How does a small helical protein grip a surface made largely of loops? This site on a DUF1499 domain-containing protein from Oceanospirillaceae mixes greasy side chains with acidic ones and with polar backbone groups, which need new partners if a binder displaces their water.

Target sequence: MPKLGVQNSLLEACPSSPKCVSSQASDEAHYIEPIKATGSVSAVKKDLLTILEGIERTVITSAEGNYVRAECASKVFGFVDDIEFLIINVDNSDDVLIHVRSSAREGYFDFGVNRKRIESIRQQMTSMAKSN

Starting minibinder: DLSFEQLSGDSQRAVLILEIIAREYGSRGIARAARRLFRHLQRGDFRRARRVYRRGMREHRRLAAQ

Predicted structure:
Amino acid sequence: MPKLGVQNSLLEACPSSPKCVSSQASDEAHYIEPIKATGSVSAVKKDLLTILEGIERTVITSAEGNYVRAECASKVFGFVDDIEFLIINVDNSDDVLIHVRSSAREGYFDFGVNRKRIESIRQQMTSMAKSN
Amino acid sequence: DLSFEQLSGDSQRAVLILEIIAREYGSRGIARAARRLFRHLQRGDFRRARRVYRRGMREHRRLAAQ
């Protein structure tokens, strides 16, 4: 199992290979925008869990406090990507940020799968907020 | 027979993983596995493709452990 989780409000850093994106990365190749959402941490977490439960071949493996982790398996070869979310308040605001890390477990390249996954989840979070 | 570009992203990923490992270790065995994997994928034989991929990855683990 790769090293995952949160320490000091930080998700694990991406490895040097391009198979990982992180909203806390300092380099352009790994960086992805955090997801902005409106509402309490608990309400945003509920929306996120609902979205994750609806994604094929995706299993939520942790949902403790403001941290959520899931695994997504590919259809033919069973490649597992690890997806992590850290939901934090924005100071003096009704907004939260969802920091993200999404990385392939094996291989050097992910062909942009992890970036596409995070962008799809961002869009679904926006759509769910409009419906609420 | 499908070209590489016509394979699914999952299949392309598997072939490239073995090719990179073969190059990293200079392994003729893993390179052969990558070529066999591609041929099975071209024919849609996913059962054999998965078997060949697992065999190539087993050899990688052996080489990495020395």

All structures and changes in binding described here are computed, and none has been measured. Each variant is made from the template, the best design so far. The binder has 66 residues, so every higher residue number below belongs to the target.

Leu41, in the binder's second helix, rests against target Phe77. Would we regret ordering Leu41Phe? Probably, as predicted binding gets worse. The variant has no reliable modelled placement on the target, so crowding by the larger ring is only a guess.

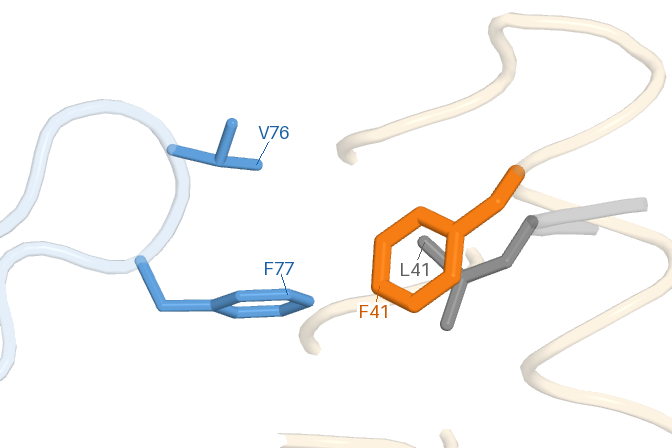
Leu41Phe beside target Val76 and Phe77, with the old side chain in gray, the new one in orange and target residues in blue. Each close-up shows one of several predicted models, with close polar atoms joined by dashes; only those that persist from model to model count as bonds in the text.

Leu16, in the first helix, touches target Phe111. Suppose someone claims that Leu16Glu binds better than the template: do the predictions agree? They do, by a large margin. The glutamate still touches Phe111 and now lies against Tyr108 and Phe109, hydrogen bonding to their backbone. Elsewhere, binder Phe4 meets Phe111, while Asp10 gains a bond to the Lys75 backbone and loses contact with Phe79. A polar residue probably suits this loop edge better than leucine does. This variant becomes the template.

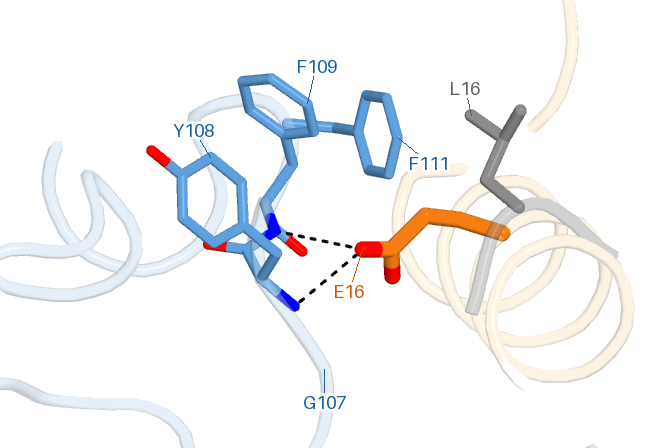
Leu16Glu with target Tyr108, Phe109 and Phe111.

Also in the first helix, Gly9 grazes target Phe111 and Val113, while Asp10 hydrogen bonds to Ser74 and the backbone of Lys75, Val76 and Phe77. Do Gly9Pro and Asp10Glu together help or hurt? They help predicted binding, and both are carried forward. Proline settles against Val113, glutamate keeps the hydrogen bonds and reaches Phe79, and binder Ile17 picks up Glu106. The added contacts or a stiffer backbone may contribute, but this variant cannot separate the two edits.

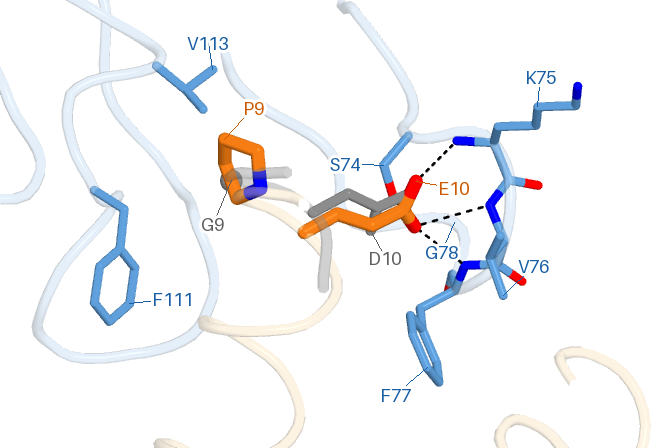
Gly9Pro and Asp10Glu with target Ser74 to Gly78, Phe111 and Val113.

Pro9 now sits against target Val113. Is the Pro9Ala variant better, worse or the same as the template? About the same in predicted binding, so proline stays. Alanine only brushes Asp110, Phe111 and Val113, which suggests that neither the proline ring nor its closer contact matters much.

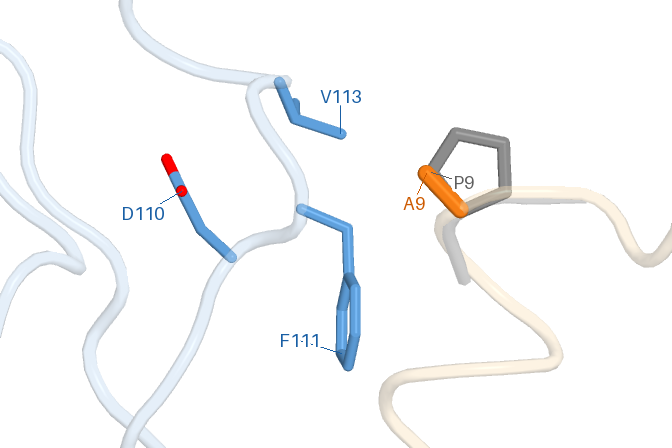
Pro9Ala with target Asp110, Phe111 and Val113.

Ser27 lies in a binder loop and makes no lasting contact with the target. Is Ser27Asp enhancing, neutral or detrimental for affinity? The prediction is neutral, and the edit is not kept. Aspartate finds no partner either, so its charge is probably too remote to matter.

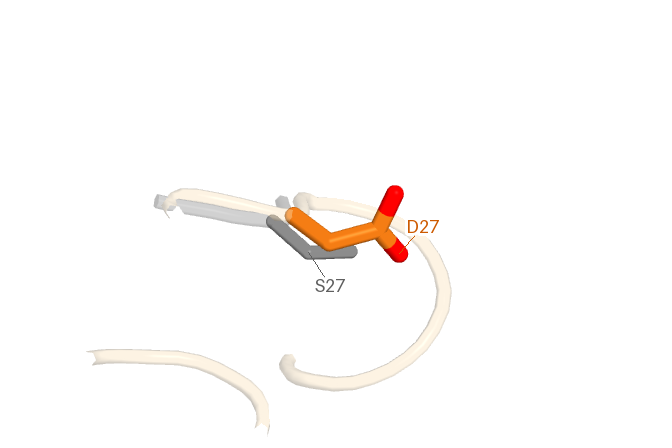
Ser27Asp, with no target residue near enough to draw.

Glu10 hydrogen bonds to target Ser74 and the backbone from Lys75 to Phe77. If the template acquires Glu10Asn, which way does binding move? Downward, according to the prediction. Asparagine touches Ser74 and Phe79 but loses those bonds, although binder Arg50 gains contact with Val76. A neutral amide is likely a poor substitute for a carboxylate, which can accept bonds from backbone NH groups through both oxygens.

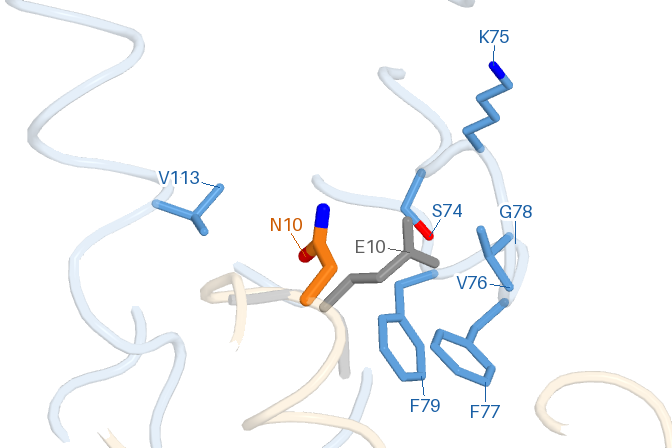
Glu10Asn with target Ser74 to Phe79.

Phe46, in the third helix, leans on target Val76. Is Phe46Trp an order we would regret? Probably, since binding is expected to weaken. Tryptophan hardly reaches Val76 despite its size, perhaps because the bulkier ring cannot settle in the same place.

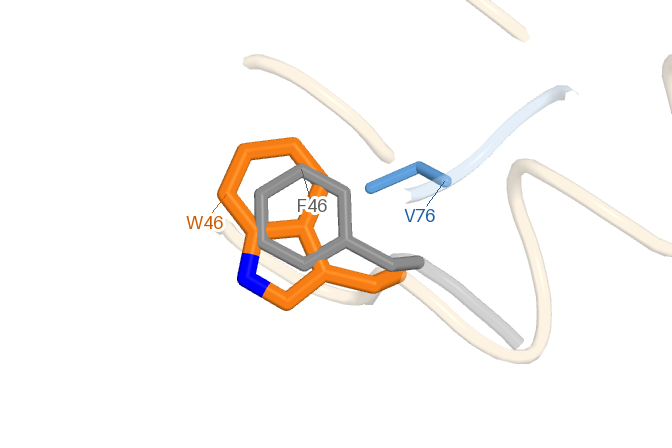
Phe46Trp with target Val76.

Glu10 bonds to target Ser74 and the adjoining backbone, while Glu16 bonds to the Phe109 backbone and touches Phe111. Should we agree with a claim that Glu10Ile plus Glu16Met beats the template? No, predicted binding is far worse, and no dependable bound arrangement emerges. Neither hydrophobic side chain can reproduce a carboxylate's hydrogen bonds, a plausible cause, though the loss cannot be assigned to either edit alone.

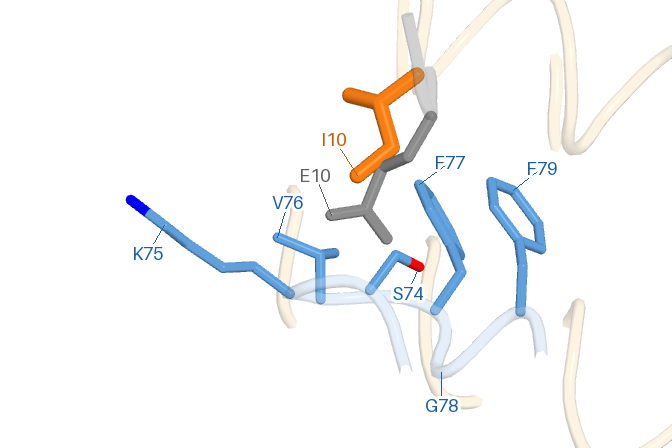
Glu10Ile with target Ser74 to Phe79.

Glu10's backbone partners on the target are Lys75, Val76 and Phe77. Does Glu10Gln, which keeps the shape and removes the charge, help or hurt? It hurts predicted binding greatly. Glutamine retains the packing and most of the hydrogen bonds, losing only the one to Lys75. So large a drop for so small a change suggests that the charge itself matters, perhaps by strengthening the bonds to this loop.

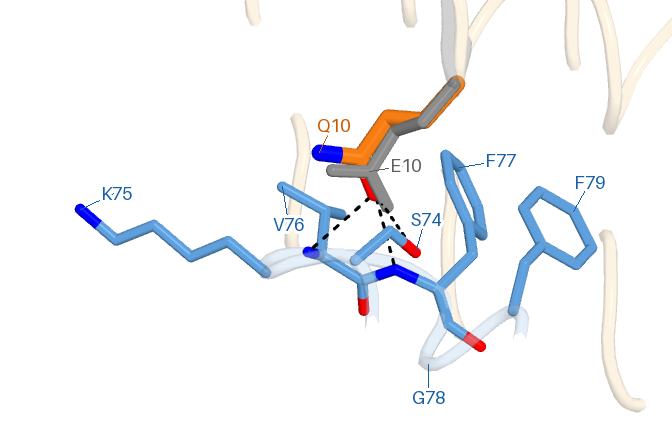
Glu10Gln with target Ser74 to Phe79.

Ile17, in the first helix, fits against target Phe79, Glu106 and Gly107. Does the Ile17Thr variant bind better, worse or the same? It is computed to bind worse. Threonine holds no steady contact with the target, and is probably too small and polar to fill the space that isoleucine occupies.

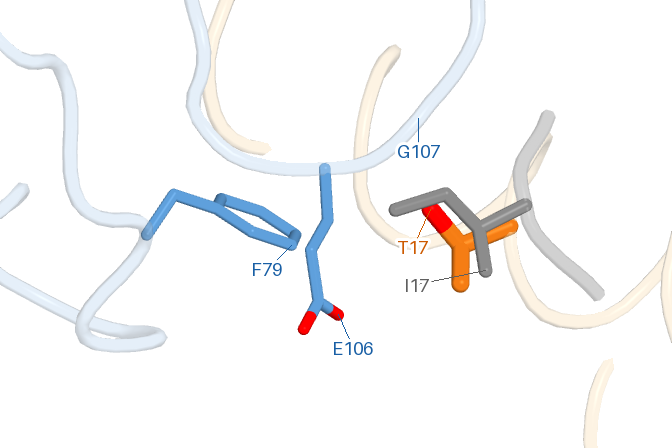
Ile17Thr with target Phe79, Glu106 and Gly107.

Glu16 touches target Phe109 and Phe111 and bonds to the Phe109 backbone. Should Glu16Ser be classed as enhancing, neutral or detrimental? Enhancing for predicted affinity, and this variant becomes the template. Serine keeps only the Phe111 contact, while binder Ile20 gains contact with Phe109. The backbone bond therefore seems dispensable. A small polar residue may suit the loop edge while letting neighboring side chains pack closer.

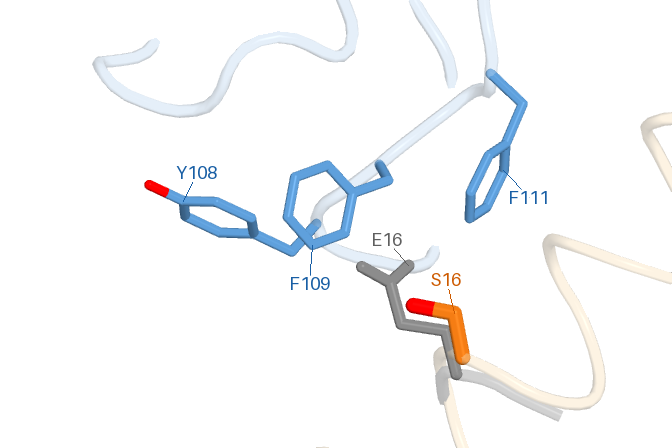
Glu16Ser with target Tyr108, Phe109 and Phe111.

In the new template, Glu10 still bonds to target Ser74 and the following loop, and its side chain lies against Val76, Phe77 and Phe79. Where would binding move if Glu10Asp restored the original residue? Probably nowhere, as the prediction stays flat, and glutamate remains. Aspartate gives up packing with both phenylalanines but keeps the hydrogen bonds, suggesting that the carboxylate matters more than the chain length.

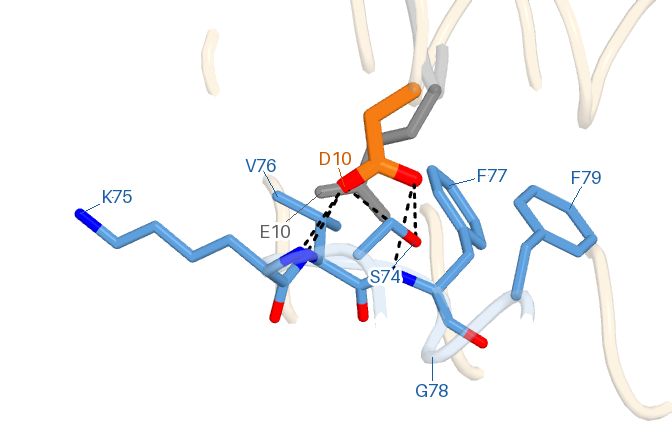
Glu10Asp with target Ser74 to Phe79.

Binder Phe46 has target Val76 as its partner. Would ordering Phe46Tyr be cause for regret? Not really, since predicted binding is about unchanged, though the edit is not adopted. Tyrosine preserves the Val76 contact, probably because its ring is the same size as phenylalanine's.

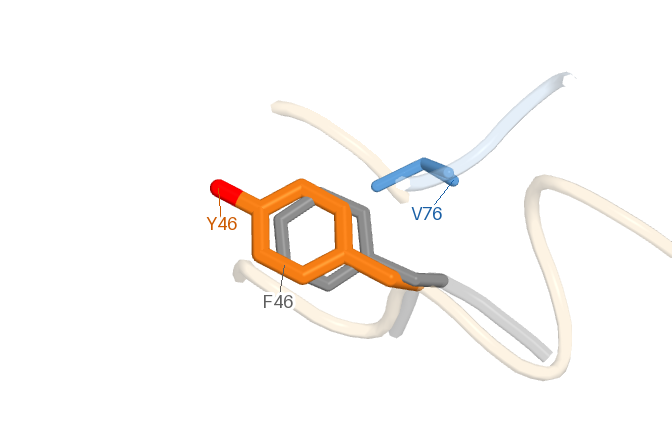
Phe46Tyr with target Val76.

One helical turn from Glu10 and its backbone bonds, Arg13 forms a salt bridge with target Asp81 and lies along Phe79, Asp110 and Phe111. Is it fair to claim that Glu10Gln plus Arg13Ile improves on the template? No, modelled binding is far worse. Glutamine loses the Lys75 bond and the Phe79 contact, while isoleucine keeps arginine's packing partners without the salt bridge. Glu10Gln alone is already very costly in the earlier template, so the worth of the salt bridge remains unknown.

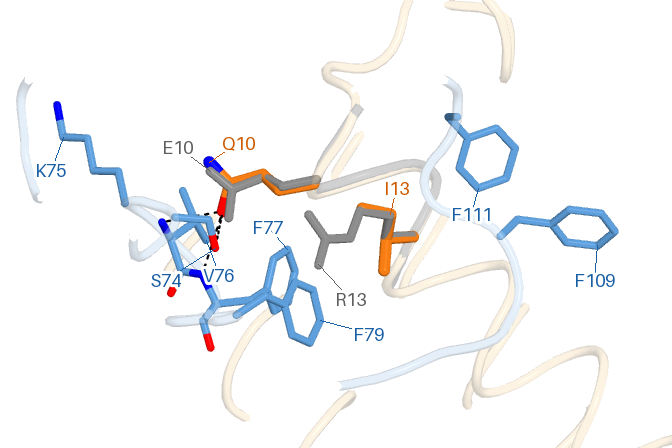
Glu10Gln and Arg13Ile with target Ser74 to Phe77, Phe79 and Phe111.

Pro9 touches target Val113, and Ala14, in the same helix, nestles against Phe77 and Phe79. Does pairing Pro9Gln with Ala14Leu help or hurt? It hurts predicted binding severely, leaving no trustworthy model of the complex. Leucine may be too large for the space beside the two rings, but the glutamine could also be responsible.

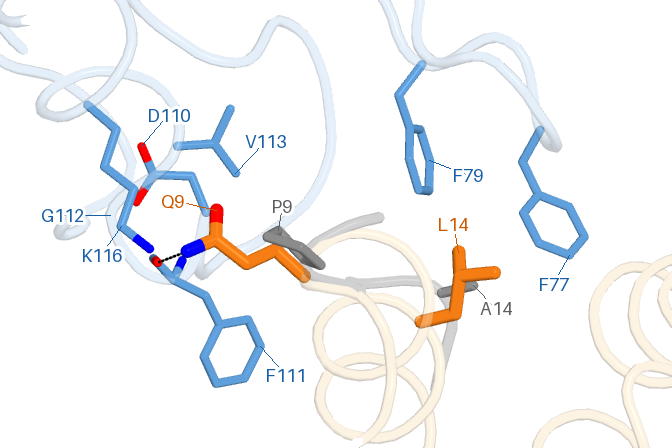
Pro9Gln and Ala14Leu with target Phe77, Phe79, Phe111 and Val113.

Glu10 supplies both packing and hydrogen bonds along target Ser74 to Phe77. Is the Glu10Met variant better, worse or the same? Worse, in predicted binding. Methionine lies along that whole stretch but forms no hydrogen bonds, so packing alone apparently cannot replace the carboxylate.

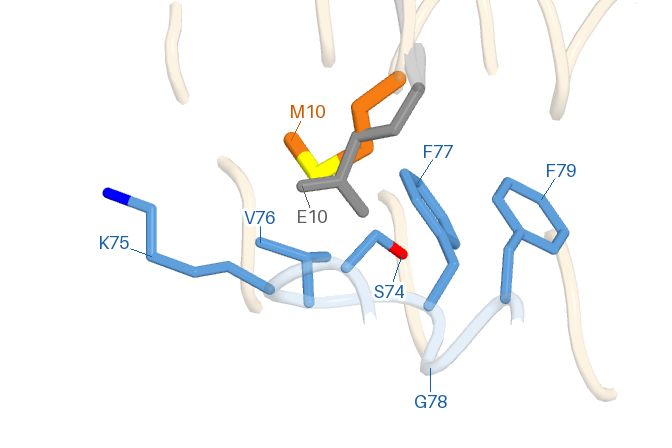
Glu10Met with target Ser74 to Phe79.

Arg50, in the third helix, rests on target Val76 and Phe77. Is the charge reversal Arg50Glu enhancing, neutral or detrimental? It is computed to be neutral, and arginine stays. Glutamate only skims those two residues, suggesting that neither close packing nor positive charge is important here.

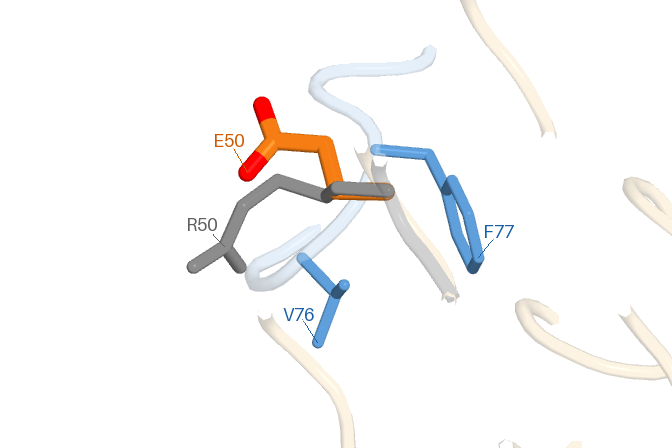
Arg50Glu with target Val76 and Phe77.

The best design overall is the Glu16Ser variant, which differs from the start by Gly9Pro, Asp10Glu and Leu16Ser. It is predicted to bind far better than the starting design, and its interface is modelled with confidence.

Final sequence: DLSFEQLSPESQRAVSILEIIAREYGSRGIARAARRLFRHLQRGDFRRARRVYRRGMREHRRLAAQ

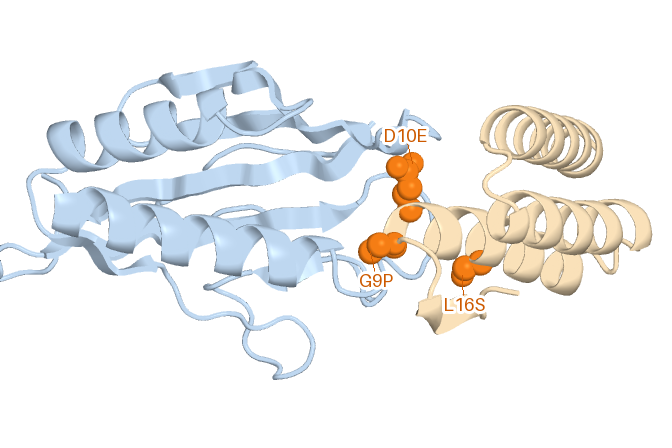
The final complex, with the target in pale blue, the binder in pale orange and side chains that differ from the start as orange spheres.

For this target, the predictions most clearly favor a carboxylate at binder position 10, either glutamate or aspartate, facing target Ser74 and the backbone from Lys75 to Phe77. They also favor a polar residue at position 16, with serine the best of those tried, isoleucine at 17 against target Phe79, and phenylalanine or tyrosine at 46 against Val76. Position 9 accepts proline or alanine, and positions 27 and 50 tolerate an acidic replacement.

In the final model, binder Ala14, Leu37, Leu41 and Tyr53 surround target Phe77, and Arg13 pairs with Asp81, though of these only Leu41 is tested alone. The predictions argue against neutral side chains at position 10, threonine at 17, phenylalanine at 41, tryptophan at 46, and the combination of glutamine at 9 with leucine at 14.